Changes to a minibinder against archaeal Rpo7

The binder covered a patch of Rpo7, a subunit of the archaeal DNA-directed RNA polymerase, made up of several strands, the side of a helix and nearby loops. The surface mixed hydrophobic side chains with charged ones.

Target sequence: MYKVVTKEDTIRIPAEYMRKGQSLDQHIDRLSMSAFEGRFDDQNRFILVTNNHKTIGRGRIIHGDGAIYQRVQFDAVLFCMDDYEVVEGAVSEINEFGAFVRIGPMEALLHKSQIMEDTVEANIGKGMIEGRKTGKQIGVGSFVRARIVSLSPDTSDPRRSKIGLTSKQPGLGCPEWKRIDKNNEGSD

Starting binder, 64 residues: MKEELRKRAKKIGEKYGADEEVREKLVERAFEKFKGFEENEKNIKKALEFMEEKLNPGEYYEKN

Co-folded model of the target and the binder:
Amino acid sequence: MYKVVTKEDTIRIPAEYMRKGQSLDQHIDRLSMSAFEGRFDDQNRFILVTNNHKTIGRGRIIHGDGAIYQRVQFDAVLFCMDDYEVVEGAVSEINEFGAFVRIGPMEALLHKSQIMEDTVEANIGKGMIEGRKTGKQIGVGSFVRARIVSLSPDTSDPRRSKIGLTSKQPGLGCPEWKRIDKNNEGSD
Amino acid sequence: MKEELRKRAKKIGEKYGADEEVREKLVERAFEKFKGFEENEKNIKKALEFMEEKLNPGEYYEKN
Repeated sequence: MYKVVTKEDTIRIPAEYMRKGQSLDQHIDRLSMSAFEGRFDDQNRFILVTNNHKTIGRGRIIHGDGAIYQRVQFDAVLFCMDDYEVVEGAVSEINEFGAFVRIGPMEALLHKSQIMEDTVEANIGKGMIEGRKTGKQIGVGSFVRARIVSLSPDTSDPRRSKIGLTSKQPGLGCPEWKRIDKNNEGSD
Repeated sequence: MKEELRKRAKKIGEKYGADEEVREKLVERAFEKFKGFEENEKNIKKALEFMEEKLNPGEYYEKN
């Protein structure tokens, strides 16, 4: 889920930026954006963009580091994920493990054992996974409603975070599966 | 440029489920990135692509 918050955090300013007659104000926006965008915050929420950067107090020099540590206040657009949250996205890739689903700025795995109450068969060449009994299909470009069942943030590279999904629960999966379910209900 | 980005960002926000508050922050961020660029269709499209990429990164983001 996207949300806008105001945050405070610290940026590291290399001392060389202060030597050439350059003011902190010339660099605060760029350094803050570089420091925070595309990373998790201290609550493991993904920061898409930051705005309105303001210094708070004086910068602090840590001897031996050669840098100024400046506290800043800023607005951030966050993408938040929680365990058991229902999310929606499109399948970006199919492989032997299942379907990769793009959830906002993140990519998650819908493992083949978690796709549906059916035995599934993968056709990687066609970018499709199909249920043997139901004929339900999911493939590249499919829209999927799923629940987060595991969440392992990678603070060094958020794009490598491991996000596990399931669509085996009522109300989850691809919208077109509802038509298949109604046909089966009427037959049985 | 900013007002034009606001107008066009509405469709991007609806596509990705970004409400007005989120959209406004994305517009502000894109305007800052393209500050000093001439206001023309090419540069407006680049700014919109930047906003869309933040909401749903493409394959270039995935190559890392």

The binder's second helix lay across target Tyr2, Val4, Met33, Glu37, Val49, Asp75 and Val77, while its third helix and tail ran toward target Arg102 and Pro105. All structures were computed, and every gain or loss in binding was a model's estimate rather than a measurement. Each mutant was built from and compared with the reference, the best design up to that point.

Mutant 1. V22D+K54F+N56Y+E62D altered binder Val22, which rested on target Tyr2, and binder Lys54, which paired with target Glu37 and lay against Val49. Binder Asn56 and Glu62 held target Arg102 by a hydrogen bond and a salt bridge. The mutant was predicted to bind far worse, and no reliable pose emerged. Placing a carboxylate against an aromatic ring while removing a salt bridge could have been costly, but the changes could not be separated.

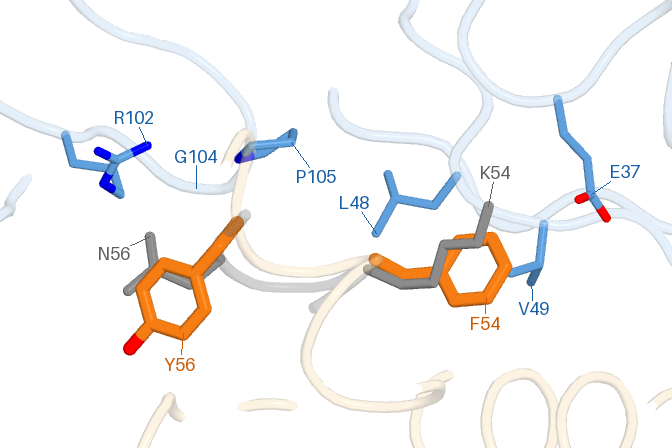
N56Y and K54F, overlaid on the reference pose near target Glu37, Val49 and Arg102, with old side chains gray, new ones orange and target residues blue. Here and below, any dashes link polar atoms that lie close in one sampled model; only those that persist from model to model count as bonds in the text.

Mutant 2. K54Y+E62L replaced the binder's salt-bridge partners for target Glu37 and Arg102, respectively. The pair was predicted to weaken binding. Tyr54 lay against target Leu48 and Val49, Leu62 only grazed target Glu107, and binder Leu26 lost its contact with target Val49. The new hydrophobic packing apparently did not repay the lost charge pairs.

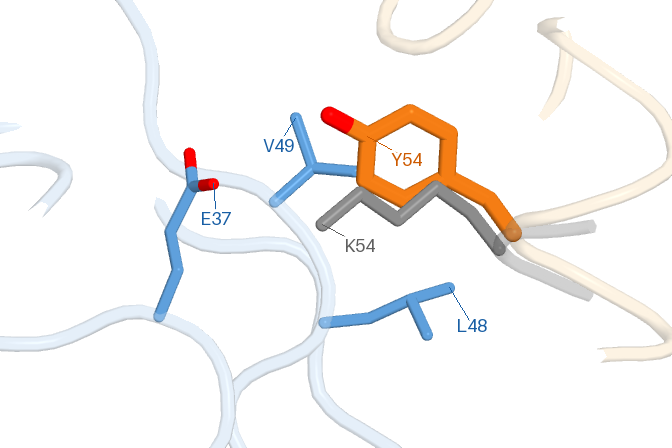
K54Y beside target Glu37, Leu48 and Val49.

Mutant 3. R29K+Y61F changed binder Arg29, which lay over target Met33 and Val49 and paired with Glu37, and binder Tyr61, which leaned on target Arg159. Though both changes were conservative, the mutant was predicted to bind worse. Lys29 kept the salt bridge and the Val49 contact and hydrogen-bonded to the backbone of target Thr50, but no longer covered Met33. Phe61 merely brushed target Arg102 and Arg159. Arginine's broad, flat end may have offered more than charge, although the tail change could also have contributed.

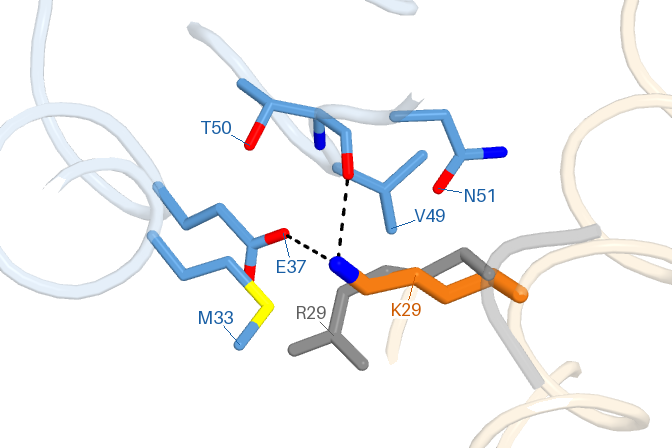
R29K among target Met33, Glu37, Val49 and Thr50.

Mutant 4. In E21L+L55N, the residues replaced were binder Glu21, which touched target Val4, and binder Leu55, which sat against target Tyr2 and made a backbone hydrogen bond to it. Predicted binding fell sharply, and the model could not place the binder with confidence. A small polar amide was probably a poor substitute for leucine beside the tyrosine ring, though the effect of Leu21 remained unknown.

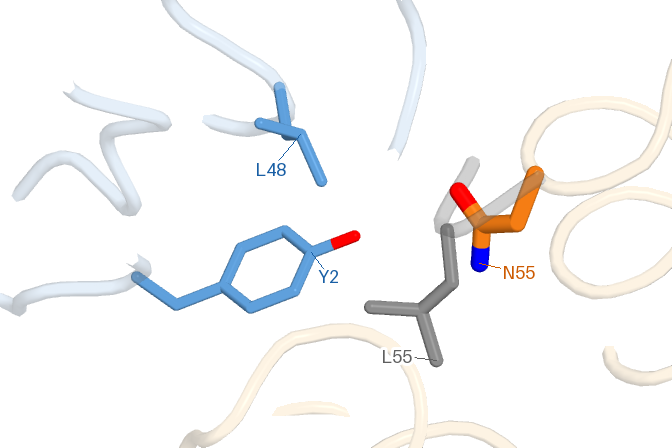
L55N, overlaid on the reference pose near target Tyr2 and Leu48.

Mutant 5. K54A+L55M changed neighbours on the binder's third helix, the lysine that reached target Glu37 and Val49 and the leucine on target Tyr2. This mutant was predicted to bind worse. Met55 preserved both the packing and the backbone hydrogen bond to Tyr2, whereas Ala54 lost the salt bridge and scarcely reached target Leu48 and Val49. That made the missing lysine the likelier cause.

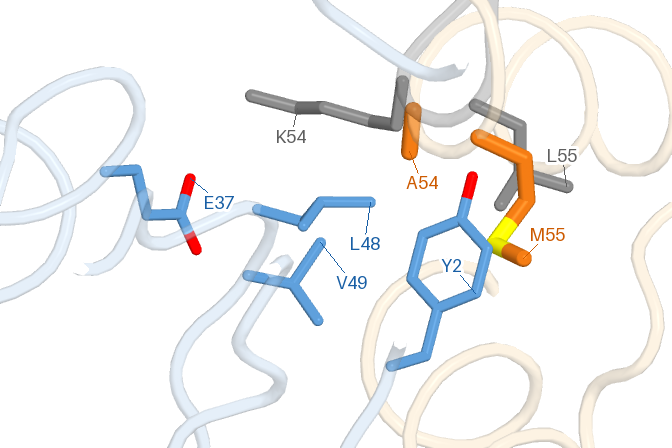
L55M and K54A with target Tyr2, Glu37, Leu48 and Val49.

Mutant 6. E21D+E28R+R29A+Y61K involved binder Glu21 on target Val4, binder Glu28 at the fringe of target Asn51 and Asn52, binder Arg29 on target Met33, Glu37 and Val49, and binder Tyr61 on target Arg159. The combination was predicted to weaken binding and gave no dependable pose. Alanine could supply neither the reach nor the charge of Arg29, a plausible cost among several.

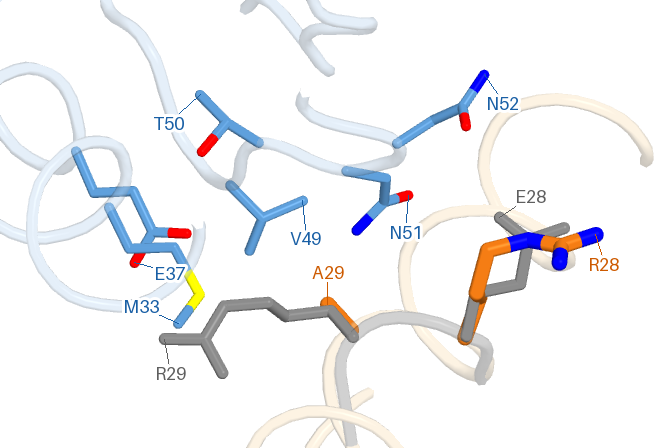
R29A and E28R near target Met33, Glu37, Val49, Asn51 and Asn52.

Mutant 7. L26E+R29V replaced binder Leu26 and Arg29, which both lay against target Val49, the arginine also reaching Met33 and Glu37. The result was predicted to bind much worse, with its placement left uncertain. A charge beside a hydrophobic valine and the loss of a partner for Glu37 were both likely penalties.

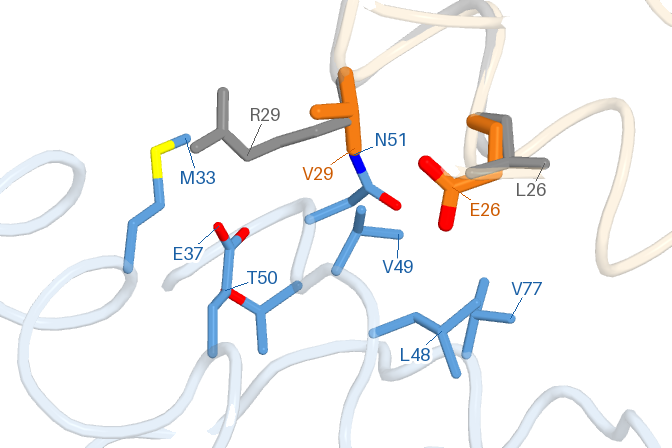
R29V and L26E, overlaid on the reference pose near target Met33, Glu37 and Val49.

Mutant 8. R29E+N56K reversed the charge of the binder residue paired with target Glu37 and replaced binder Asn56, which hydrogen-bonded to target Arg102. A large drop in binding was predicted, and the model settled on no trustworthy arrangement. In the original pose, each new side chain would have faced a like charge, suggesting repulsion at either site or both.

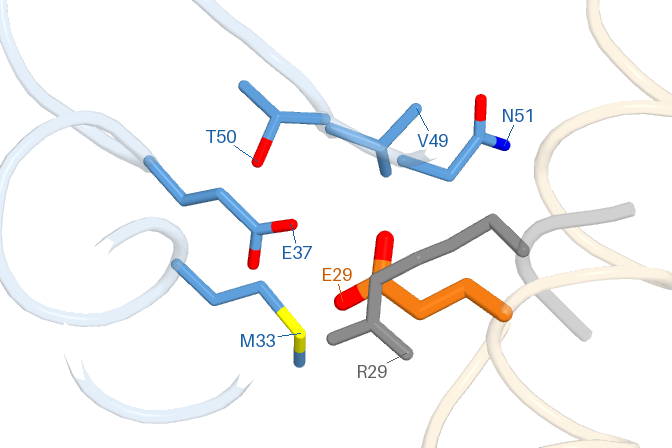
R29E facing target Met33, Glu37 and Val49.

Mutant 9. L55K+N64R changed binder Leu55, on target Tyr2, and the binder's terminal Asn64, which only skimmed target Arg159. These changes were predicted to weaken binding greatly, and the pose was unresolved. As with asparagine in mutant 4, a polar side chain at position 55 may have spoiled the hydrophobic contact, but Arg64 could not be ruled out.

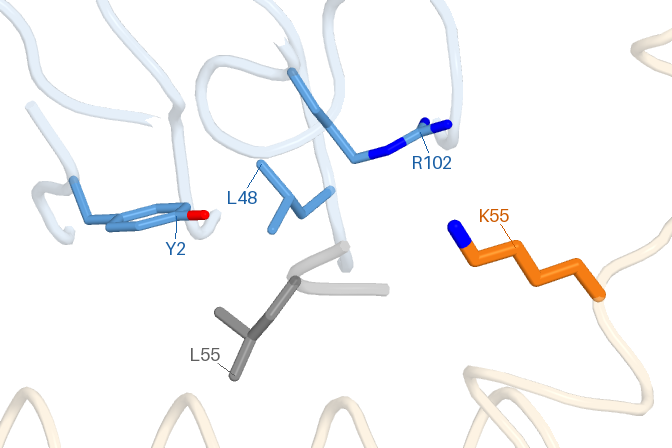
L55K, overlaid on the reference pose near target Tyr2, Leu48 and Arg102.

Mutant 10. R29L+K54R altered both binder residues that formed salt bridges with target Glu37 and flanked target Val49. The mutant was predicted to bind far worse and lacked a reliable pose. Leucine could not pair with the glutamate, and keeping a positive charge at position 54 was apparently not enough. Whether Arg54 would be tolerated alone stayed open.

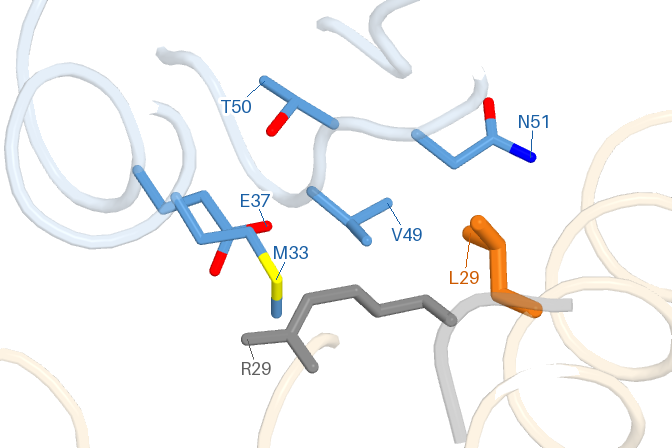
R29L near target Met33, Glu37 and Val49.

Mutant 11. A18I+F31A changed binder Ala18, in the loop before the second helix, and binder Phe31, within that helix, neither of which had a steady target contact. The mutant was predicted to bind better and became the reference. Ile18 now reached target Tyr2, while Ala31 made no lasting contact. Binder Arg29 gained a hydrogen bond involving the backbone with target Asn51, and binder Leu55 lost its own with target Tyr2. Extra hydrophobic cover for the ring was the simplest explanation, though Ala31 might have helped indirectly.

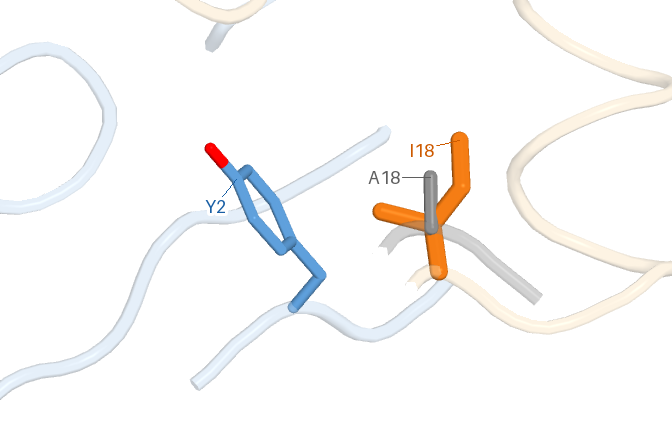
A18I beside target Tyr2.

Mutant 12. K25M+R29Y+P57K+Y60I replaced binder Lys25, which paired with target Asp75, made a backbone hydrogen bond with Asn51 and lay on Val4 and Val77. It also changed binder Arg29 at target Glu37, binder Pro57 on target Pro105, and binder Tyr60, which had no steady partner. The set was predicted to weaken binding. Met25 spread widely, adding target Val49, Thr50 and Ala76, and Tyr29 hydrogen-bonded to Glu37. Lys57 and Ile60 only brushed target Pro105 and Arg159, respectively. Broader packing seemed not to compensate for the lost salt bridges.

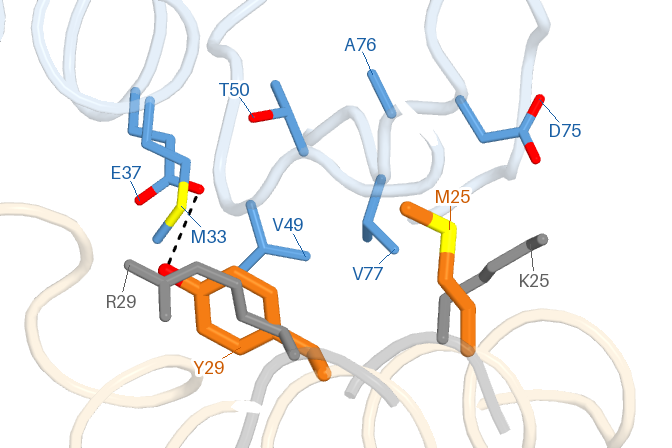
K25M and R29Y among target Met33, Glu37, Val49, Asp75 and Val77.

Mutant 13. L26M+L55Y+P57V+N64P changed binder Leu26, Leu55 and Pro57, which touched target Val49, Tyr2 and Pro105, respectively, plus the unengaged binder Asn64. The model predicted much worse binding. Met26 stayed on Val49, but Tyr55 left Tyr2 for target Leu48. The binder's tail shifted, with Val57 against target Phe46, Pro105 and Met106, Tyr60 against target Phe100, Glu107 and Ala108, and Pro64 against target Phe97 and Phe100. Binder Arg29 lost its hydrogen bond with target Asn51. The many new contacts perhaps came at the expense of better ones near the centre.

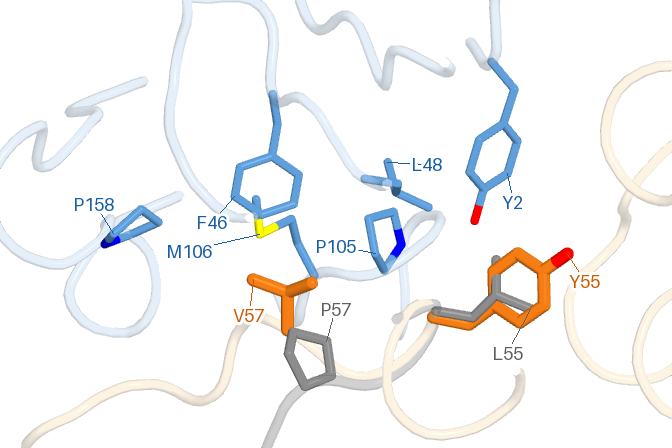
P57V and L55Y near target Tyr2, Phe46, Leu48, Pro105 and Met106, with the reference binder overlaid on the mutant's pose.

Mutant 14. E32Y+Y60V replaced binder Glu32, which touched target Met33 and sat close to the like charge of target Asp29, and binder Tyr60, which had no steady contact. The pair was predicted to strengthen binding and was carried forward into the reference. Tyr32 lay against both Asp29 and Met33, while Val60 remained unengaged. Trading a repulsive carboxylate for a ring that could cover the target helix probably explained the gain, although it was not tested alone.

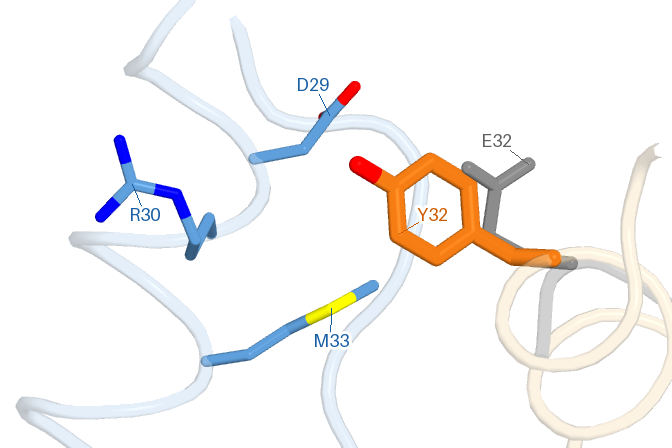
E32Y against target Asp29, Arg30 and Met33.

Mutant 15. N56W+K63H changed binder Asn56, hydrogen-bonded to target Arg102, and binder Lys63, which had no consistent partner. Predicted binding was essentially unchanged, and the reference was kept. Trp56 leaned on Arg102 without the hydrogen bond, and His63 made no steady contact. Either the ring made up for the bond, or the bond had contributed little.

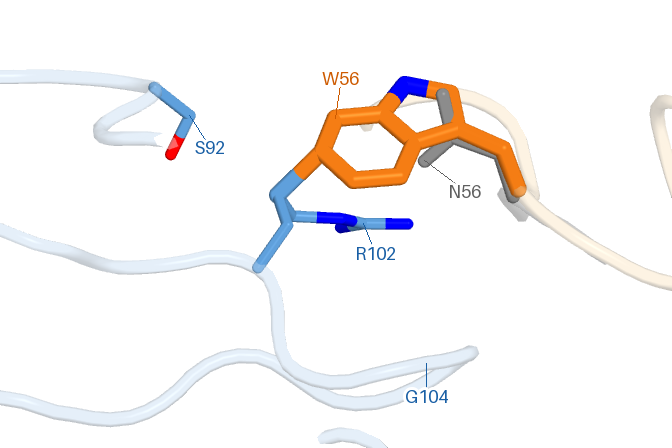
N56W near target Ser92, Arg102 and Gly104.

Mutant 16. E49Q+M51I+E52V+N56S changed binder Glu49, Met51 and Glu52, third-helix residues without steady target contacts, along with binder Asn56 at target Arg102. This mutant was predicted to bind better and became the reference. The helix positions still made no lasting contacts, and Ser56 only grazed target Arg102 and Gly104. The contacts did not explain the gain, though they suggested that the Asn56 hydrogen bond was dispensable.

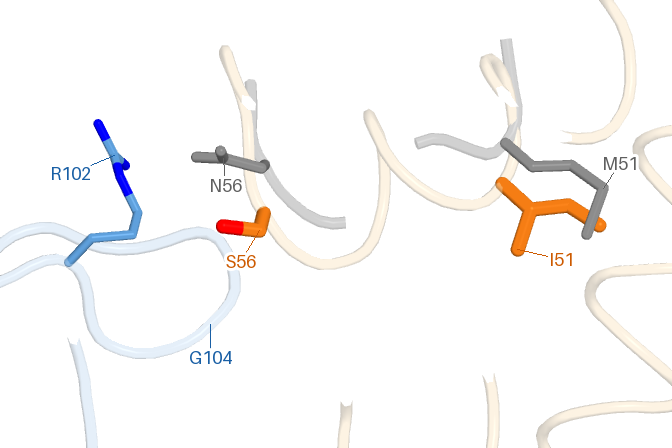
N56S and M51I, with target Arg102 and Gly104.

The best design overall was mutant 16, which carried A18I+F31A+E32Y+E49Q+M51I+E52V+N56S+Y60V. It was predicted to bind far better than the starting binder, with a confidently modelled interface.

Final binder: MKEELRKRAKKIGEKYGIDEEVREKLVERAAYKFKGFEENEKNIKKALQFIVEKLSPGEVYEKN

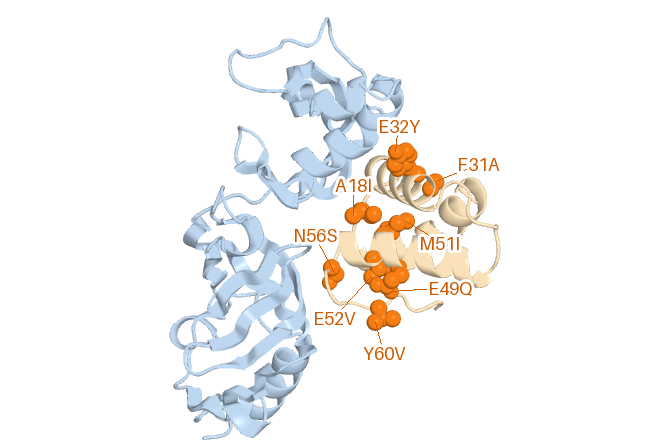
The whole final complex, with the target pale blue, the binder pale orange and side chains that differ from the start as orange spheres.

The predictions favored long, positive side chains at the binder's centre, with Lys25 facing target Asp75, and Arg29 and Lys54 facing target Glu37. Their stems also covered target valines. Around them, the preferred designs had hydrophobic Ile18, Val22 and Leu55 on target Tyr2, Leu26 on target Val49, and an uncharged aromatic at binder position 32 on target Asp29 and Met33. They also retained binder Glu21 on target Val4 and Pro57 on target Pro105, while binder position 56 accepted small or large neutral residues.

Because changes always came in groups, these preferences were inferences. The predictions argued against replacing binder Arg29, even with lysine, against trading the central salt bridges for packing, and against putting charged or polar side chains at binder positions 22, 26 and 55. They favored keeping that centre intact, adding hydrophobic cover at its edges and avoiding like charges across the interface.